# A nanobody against a Bacteroidota arsenate reductase

Target, a glutaredoxin-type arsenate reductase: MAVKLYHNTRCSKSRDVCTILEKKKVKTEVIEYLKTPLTQKELKDLLKMLNMKASELVRKGEPLFKEKYQGKKLTEVQWIKALIENPILIERPIIVKDDKAIIGRPPEKVIEFLKK

Starting nanobody (VHH): EVQLVESGGGLVEAGGSLRLSCVASGLTSSIAVMAWFRQVPGQEREFVSHIRWDDDRTYYADSVKGRFTISRDNAKNAMYLQMNELKPDDTAVYYCAASFLYYRGSTDPSLFAFWGQGTQVTVSS

Predicted starting complex, target first:
Amino acid sequence: MAVKLYHNTRCSKSRDVCTILEKKKVKTEVIEYLKTPLTQKELKDLLKMLNMKASELVRKGEPLFKEKYQGKKLTEVQWIKALIENPILIERPIIVKDDKAIIGRPPEKVIEFLKK
Amino acid sequence: EVQLVESGGGLVEAGGSLRLSCVASGLTSSIAVMAWFRQVPGQEREFVSHIRWDDDRTYYADSVKGRFTISRDNAKNAMYLQMNELKPDDTAVYYCAASFLYYRGSTDPSLFAFWGQGTQVTVSS
């Protein structure tokens, strides 16, 4: 079964995970989610596999978060919409294998995740 | 590593057909995607078609859609390109390519790690 990597080329942790997968010759689908946006279904499936609420996947340090969302109380549905419309807010990298997912921070977590 | 060997190129009259083959060897179990690209001298490599190795989903450039069919044979580790209704504009060197990484929504040749040496297709008018 193919592994999926939700990848941001500007993020060093995301690049490190990509390198790990390539060196271990792991068959991988790479989703550059800033260029090819996630669907609502894809994001909901990711949150389920991560066992996370949408609010927990938000990168609160992003300038966009401070500009548009700081101080606002959003529902789960509203956060999902916000992440779809503003994918830079999504924590990365995300690695999916089978029906499980992790956030690859630190990147070395991926090594143990691939063994499962 | 993966080695790729193309075959099946040649000279054909416009309206004719050719079938290209690409046989993969080496770490073929790690291939995520295989593709055909083509190149006219002095131009960049142009995407033709690719096939996802895990679910056989296919993708085609608009210029070949409906005329070309990509397929594979898992037992032989081979990929094929059936080219029908050939036009002089299809004249090019055709390259087989493969990668362990499949980038969703991209047809960029720089994303493919393994390449064959190419096979010439010439379509006369």

The site centers on the target's strand from Thr28 to Glu32, with Lys25 and Lys27 in the preceding loop and Glu42 on a nearby helix. The nanobody's CDR3 pairs with this strand backbone to backbone, while CDR1 meets Lys25 and CDR2 reaches Glu29. Numbering is sequential along each chain and follows no antibody scheme.

All structures and statements about binding here come from computation, not from experiment. Each step changes the baseline, the best design up to that point, and is compared with it.

## CDR3 along the target strand

Step 1 is Leu101Phe, at a CDR3 position where leucine rests against the target's Thr28 and Val30. Computed binding goes up, and this design becomes the baseline. The phenylalanine keeps those contacts and also reaches Cys18, Leu21 and Glu22 on a target helix. The larger ring probably fills a mostly nonpolar space between helix and strand.

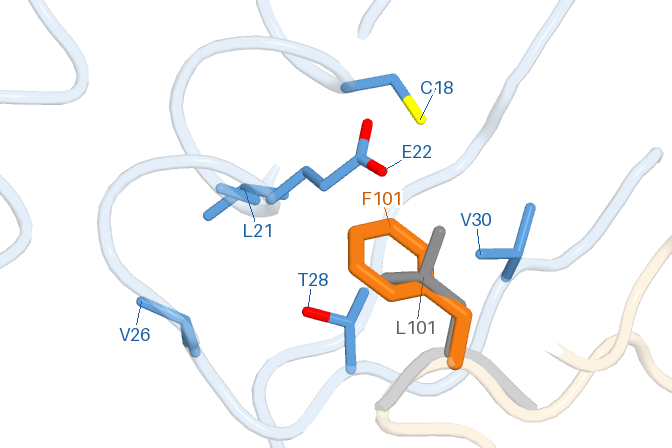
Leu101Phe near the target's Cys18, Leu21, Glu22, Thr28 and Val30, with the old side chain gray, the new one orange and target residues blue. Here and below, any dashes link polar atoms that lie close in one sampled model; the text counts only contacts that most of the models share.

Step 2, Phe100Thr, replaces a ring that lies against the target's Lys25, on a residue whose backbone hydrogen-bonds to Thr28. The modelled interaction gets weaker. Threonine keeps the backbone bond but loses Lys25, and the binder's Ser30 loses its hydrogen bond to that lysine's backbone. A short side chain seems to support this end of the interface less well.

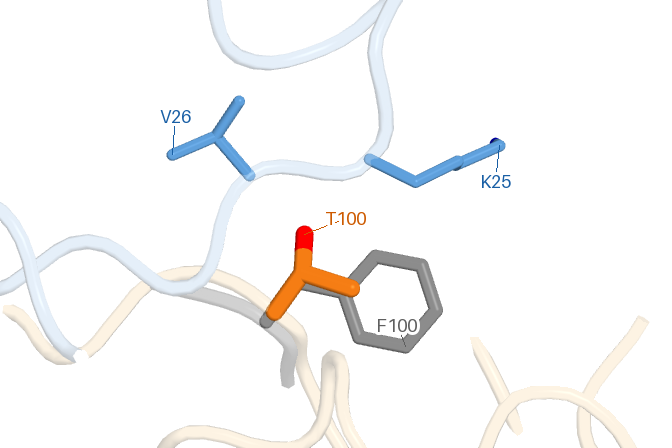
Phe100Thr beside the target's Lys25 and Val26.

Step 3 is Arg104Tyr. The arginine forms salt bridges with the target's Glu29 and Glu42, bonds to Val30 through its backbone, touches Ile31 and sits near the like-charged Lys4. Predicted affinity is far lower. No reliable pose emerges, so any reason is tentative, but a rigid ring may fit poorly where a flexible side chain lay.

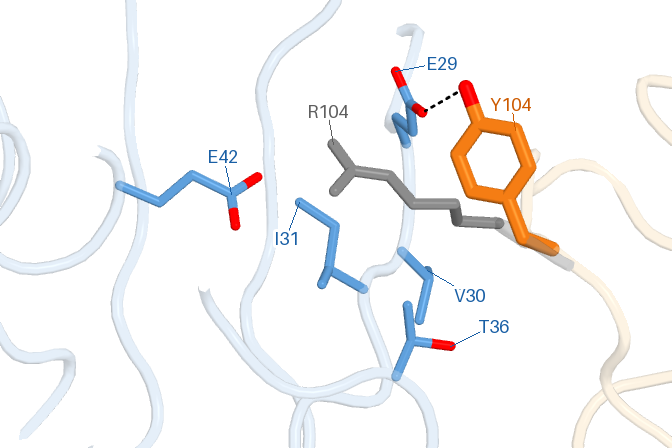
Arg104Tyr with the target's Glu29, Val30, Ile31, Thr36 and Glu42.

## The lysine loop and the acidic patch

Step 4 combines Ser30Arg in CDR1 with Asp54Arg in CDR2. In the baseline, Ser30 hydrogen-bonds to the backbone of the target's Lys25, and Asp54 forms a salt bridge with its Lys27. The pair scores far below the baseline, and the model cannot place it with confidence. Positive charges facing these lysines may be repelled, though neither change can be blamed individually.

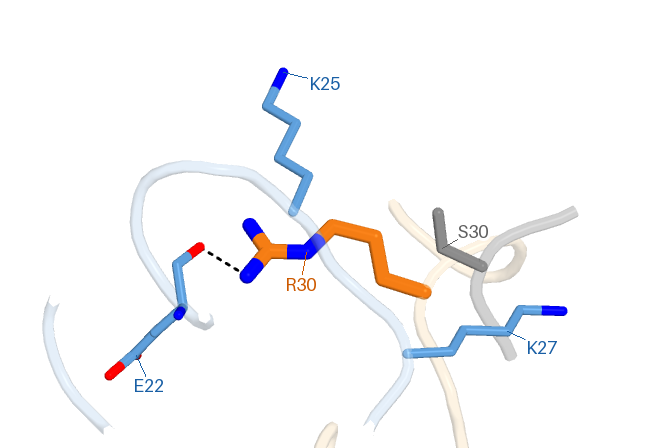
Ser30Arg near the target's Glu22, Lys25 and Lys27.

Step 5, Arg104Glu, reverses the charge that pairs with the target's Glu29 and Glu42. Computed binding is about the same, and the baseline stays. The glutamate loses the arginine's contacts and sits near the like-charged Glu29. Meanwhile the binder's Phe101 trades Cys18 for Cys11, and Tyr103 touches Arg10 and hydrogen-bonds to the Cys11 backbone. These new contacts may offset the loss, which suggests the salt bridges are not indispensable.

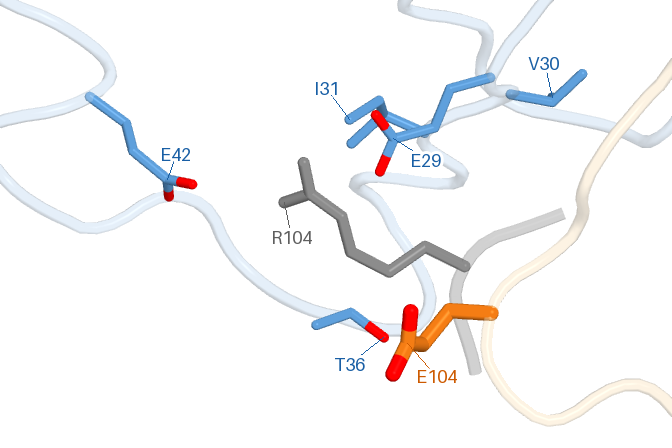
Arg104Glu with the target's Glu29, Val30, Ile31, Thr36 and Glu42.

Step 6 makes Ser30Ala and Phe100Leu, removing both the hydroxyl and the ring that meet the target's Lys25. The modelled interaction gets much weaker, with no dependable pose. Disturbing the lysine's contacts from both sides is a plausible cause, but the share of each change is unknown.

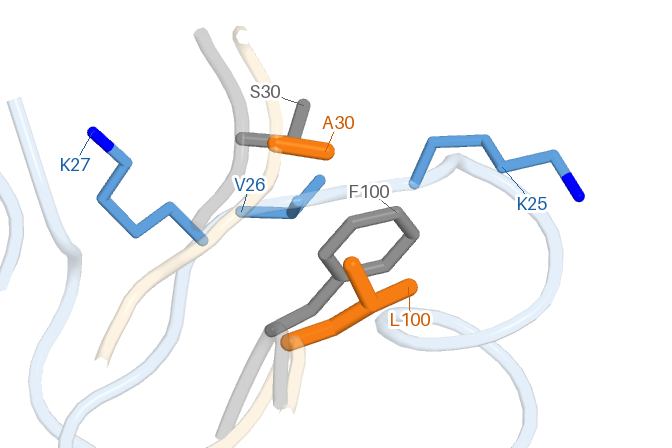
Ser30Ala and Phe100Leu around the target's Lys25, Val26 and Lys27.

## The aromatic stretch of CDR3

Step 7 pairs Phe101Ile with Tyr102Val. Phe101 lies between the target's helix and strand, while Tyr102 rests on Glu29 and makes backbone hydrogen bonds with Thr28 and Val30. Computed binding goes down sharply, and the pose is uncertain. Isoleucine and valine generally suit strands, so lost ring surface is a likelier explanation than backbone preference.

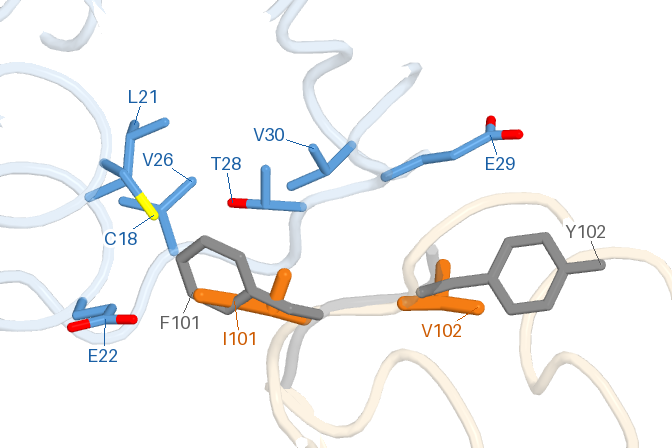
Phe101Ile and Tyr102Val with the target's Cys18, Leu21, Glu22 and Thr28 to Val30.

In step 8, Tyr102Gln alone replaces the ring lying on the target's Glu29. The variant scores far below the baseline and has no trustworthy pose. Glutamine could in principle make the same backbone bonds, so the tyrosine side chain itself appears to matter.

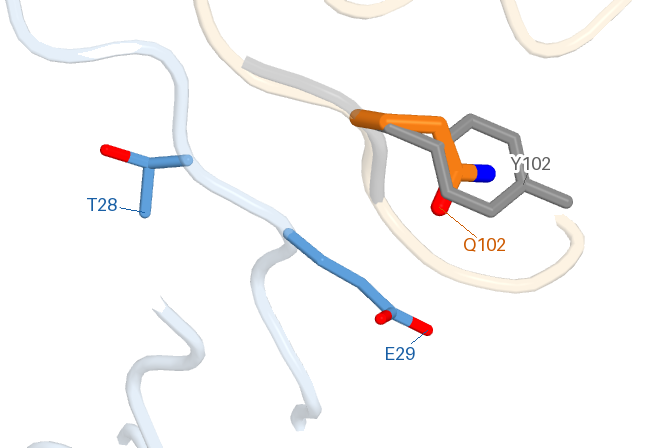
Tyr102Gln beside the target's Thr28 and Glu29.

Step 9 is Phe100Asp, which puts an acid in place of the ring against the target's Lys25. Predicted affinity is much lower, and the complex cannot be modelled confidently. As with threonine, this suggests that broad contact with the lysine is valuable, and an opposite charge does not seem to substitute.

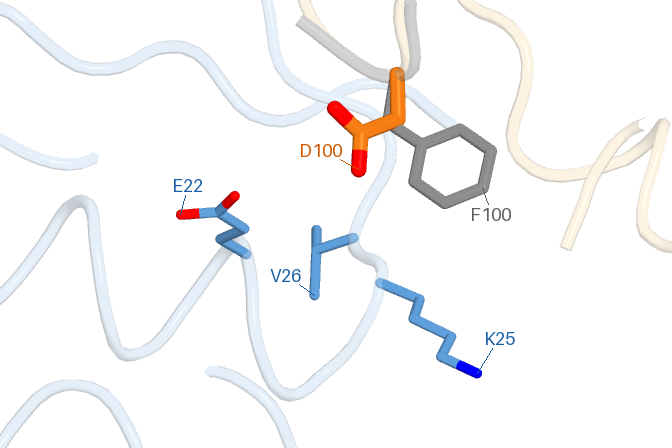
Phe100Asp, laid onto the earlier design's pose, near the target's Glu22, Lys25 and Val26.

## CDR2 and the neighboring CDR3 contacts

Step 10, Asp54Met, removes the binder's salt bridge to the target's Lys27. The design scores about level with the baseline and is not kept. Methionine lies against the target's Ala2 and Glu29, and the binder's Ser30 adds close contact with Lys25. This packing may roughly repay the lost charge pair.

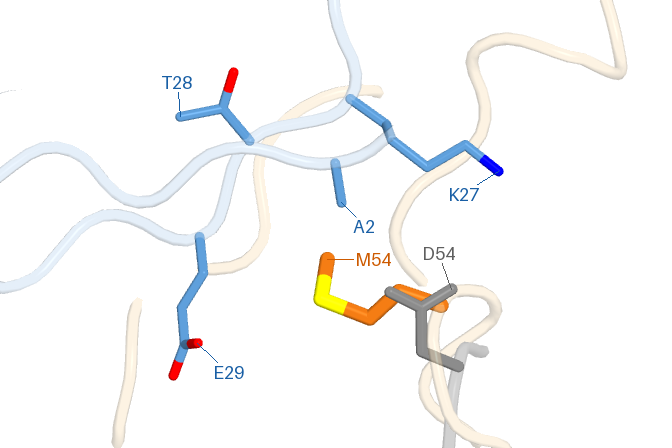
Asp54Met among the target's Ala2, Lys27, Thr28 and Glu29.

Step 11 joins Asp54Ser to Arg104Tyr, altering the residues that pair with the target's Lys27 and with its Glu29 and Glu42. Computed binding goes down. Neither new residue holds a lasting contact, although the binder's Phe101 gains Cys11 and its Leu111 gains Arg10. Those gains apparently fall short of the losses. The contacts do not establish why the drop is smaller than with Arg104Tyr alone.

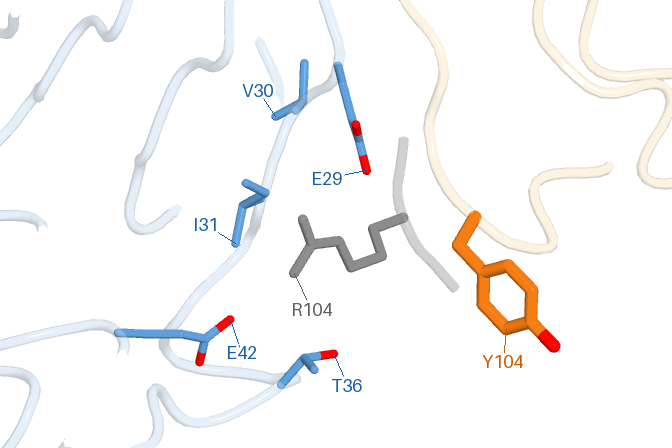
Arg104Tyr with the target's Glu29, Val30, Ile31, Thr36 and Glu42.

Step 12 is Tyr103Glu, where the tyrosine covers the target's Val30 and Glu32. The modelled interaction becomes far weaker, leaving no reliable pose. Glutamate probably covers the valine poorly and may also repel Glu32.

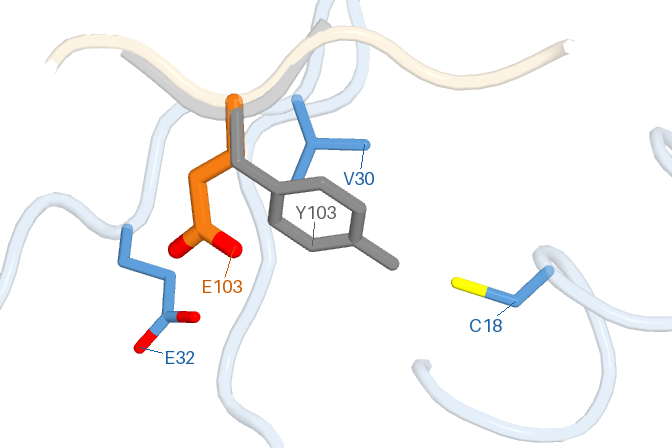
Tyr103Glu near the target's Cys18, Val30 and Glu32.

Step 13, Trp53Gly, removes a bulky CDR2 side chain that has no stable contact with the target. Predicted affinity is higher, making this the new baseline. Glycine makes no stable contact either, so the gain has no direct explanation at this position. A more flexible loop might let its neighbor Asp54 settle better.

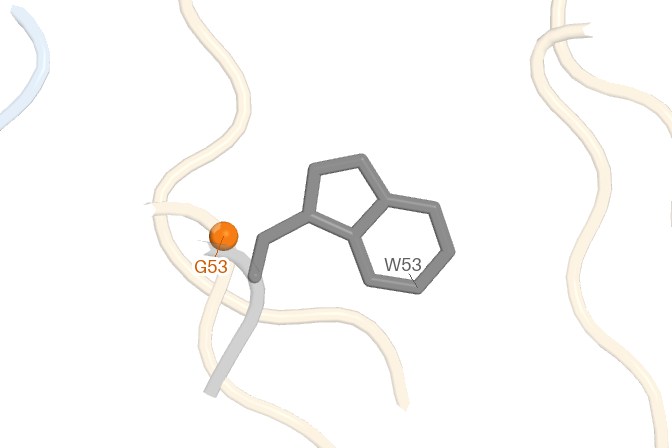
Trp53Gly, with no target residue close enough to be drawn.

Step 14 combines Asp54Ser and Phe100His. Asp54 now touches the target's Met1 and hydrogen-bonds to the Ala2 backbone, besides pairing with Lys27. Phe100 still meets Lys25 and Thr28. Computed binding goes down steeply. Histidine retains the phenylalanine's contacts, but serine only grazes Ala2, and the binder's Ser30 loses its bond to Lys25. The lost polar contacts may account for the drop, though the changes cannot be separated.

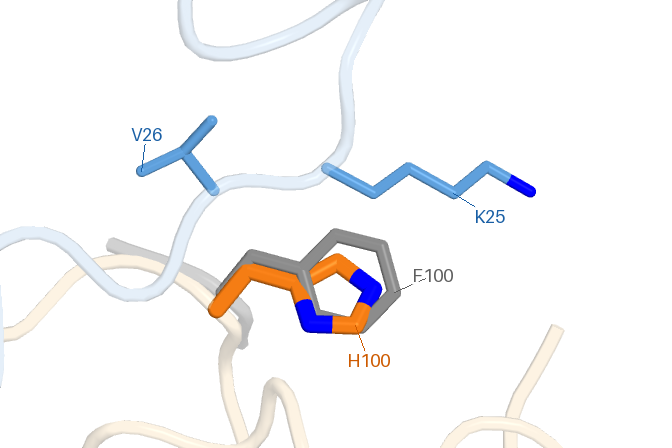
Phe100His beside the target's Lys25 and Val26.

Step 15 applies Tyr103Glu to the current baseline, where the tyrosine touches only the target's Val30. It scores far below the baseline, again without a credible pose. The repeat supports the idea that an acid is a poor partner for this nonpolar spot.

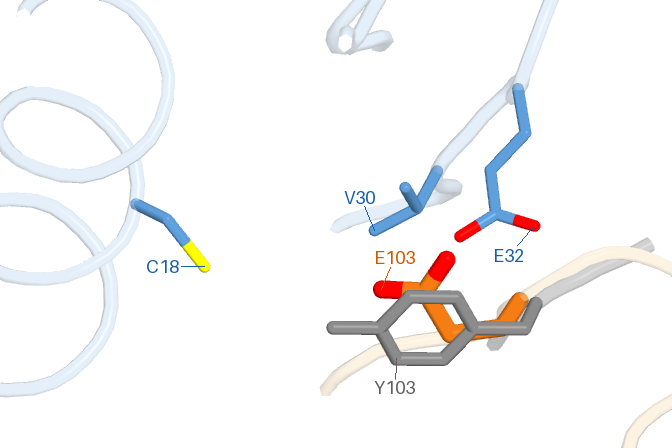
Tyr103Glu, laid onto the earlier design's pose, near the target's Cys18, Val30 and Glu32.

Step 16 makes Arg52Leu and Phe100Tyr. Arg52 forms a salt bridge with the target's Glu29, while Phe100 lies on Lys25 and bonds to the Thr28 backbone. The modelled interaction gets much stronger, and both changes are kept. Tyrosine preserves the contacts at position 100, and leucine has no lasting target contact. The binder's Arg57 takes over the salt bridge to Glu29, and Asp54 packs more closely with Lys27. A better-seated CDR2 may contribute, but neither change is tested alone.

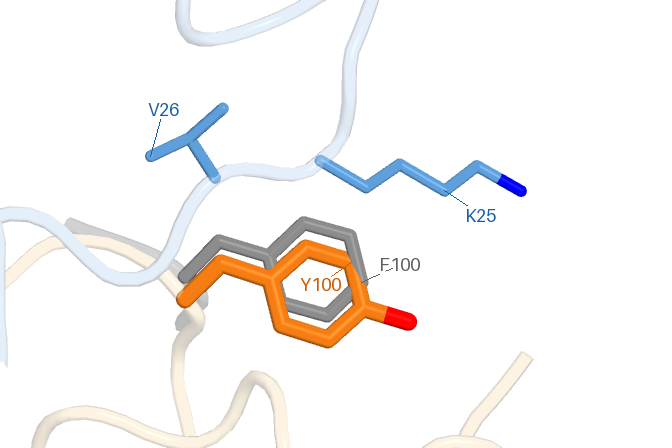
Phe100Tyr beside the target's Lys25 and Val26.

## The whole interface

The best design carries Arg52Leu, Trp53Gly, Phe100Tyr and Leu101Phe. Its predicted affinity is far higher than that of the start, and its interface is modelled with confidence.

Final sequence: EVQLVESGGGLVEAGGSLRLSCVASGLTSSIAVMAWFRQVPGQEREFVSHILGDDDRTYYADSVKGRFTISRDNAKNAMYLQMNELKPDDTAVYYCAASYFYYRGSTDPSLFAFWGQGTQVTVSS

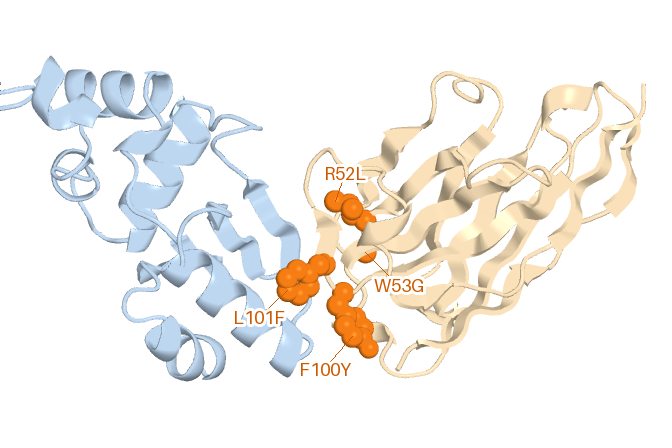
The final complex, with the target pale blue, the binder pale orange and side chains that differ from the start as orange spheres.

The predictions favor a CDR3 that pairs with the backbone of the target's Thr28 and Val30 and covers the surrounding surface with aromatic rings. That means Tyr or Phe at binder position 100 against Lys25, Phe at 101 reaching the helix at Cys18, Leu21 and Glu22, Tyr at 102 over Glu29, and Tyr at 103 on Val30.

Around this core, the favored design has Ser30 bonded to the Lys25 backbone, Asp54 paired with Lys27, and Arg57 and Arg104 facing the target's glutamates. Some of these charges look negotiable, since Met54 and Glu104 each score about level with their baseline. Glycine is preferred to tryptophan at 53, despite making no stable contact.

The predictions argue against Thr or Asp at 100, Gln at 102, Glu at 103 and Tyr at 104. They also disfavor putting arginines at both 30 and 54, opposite the target's lysines.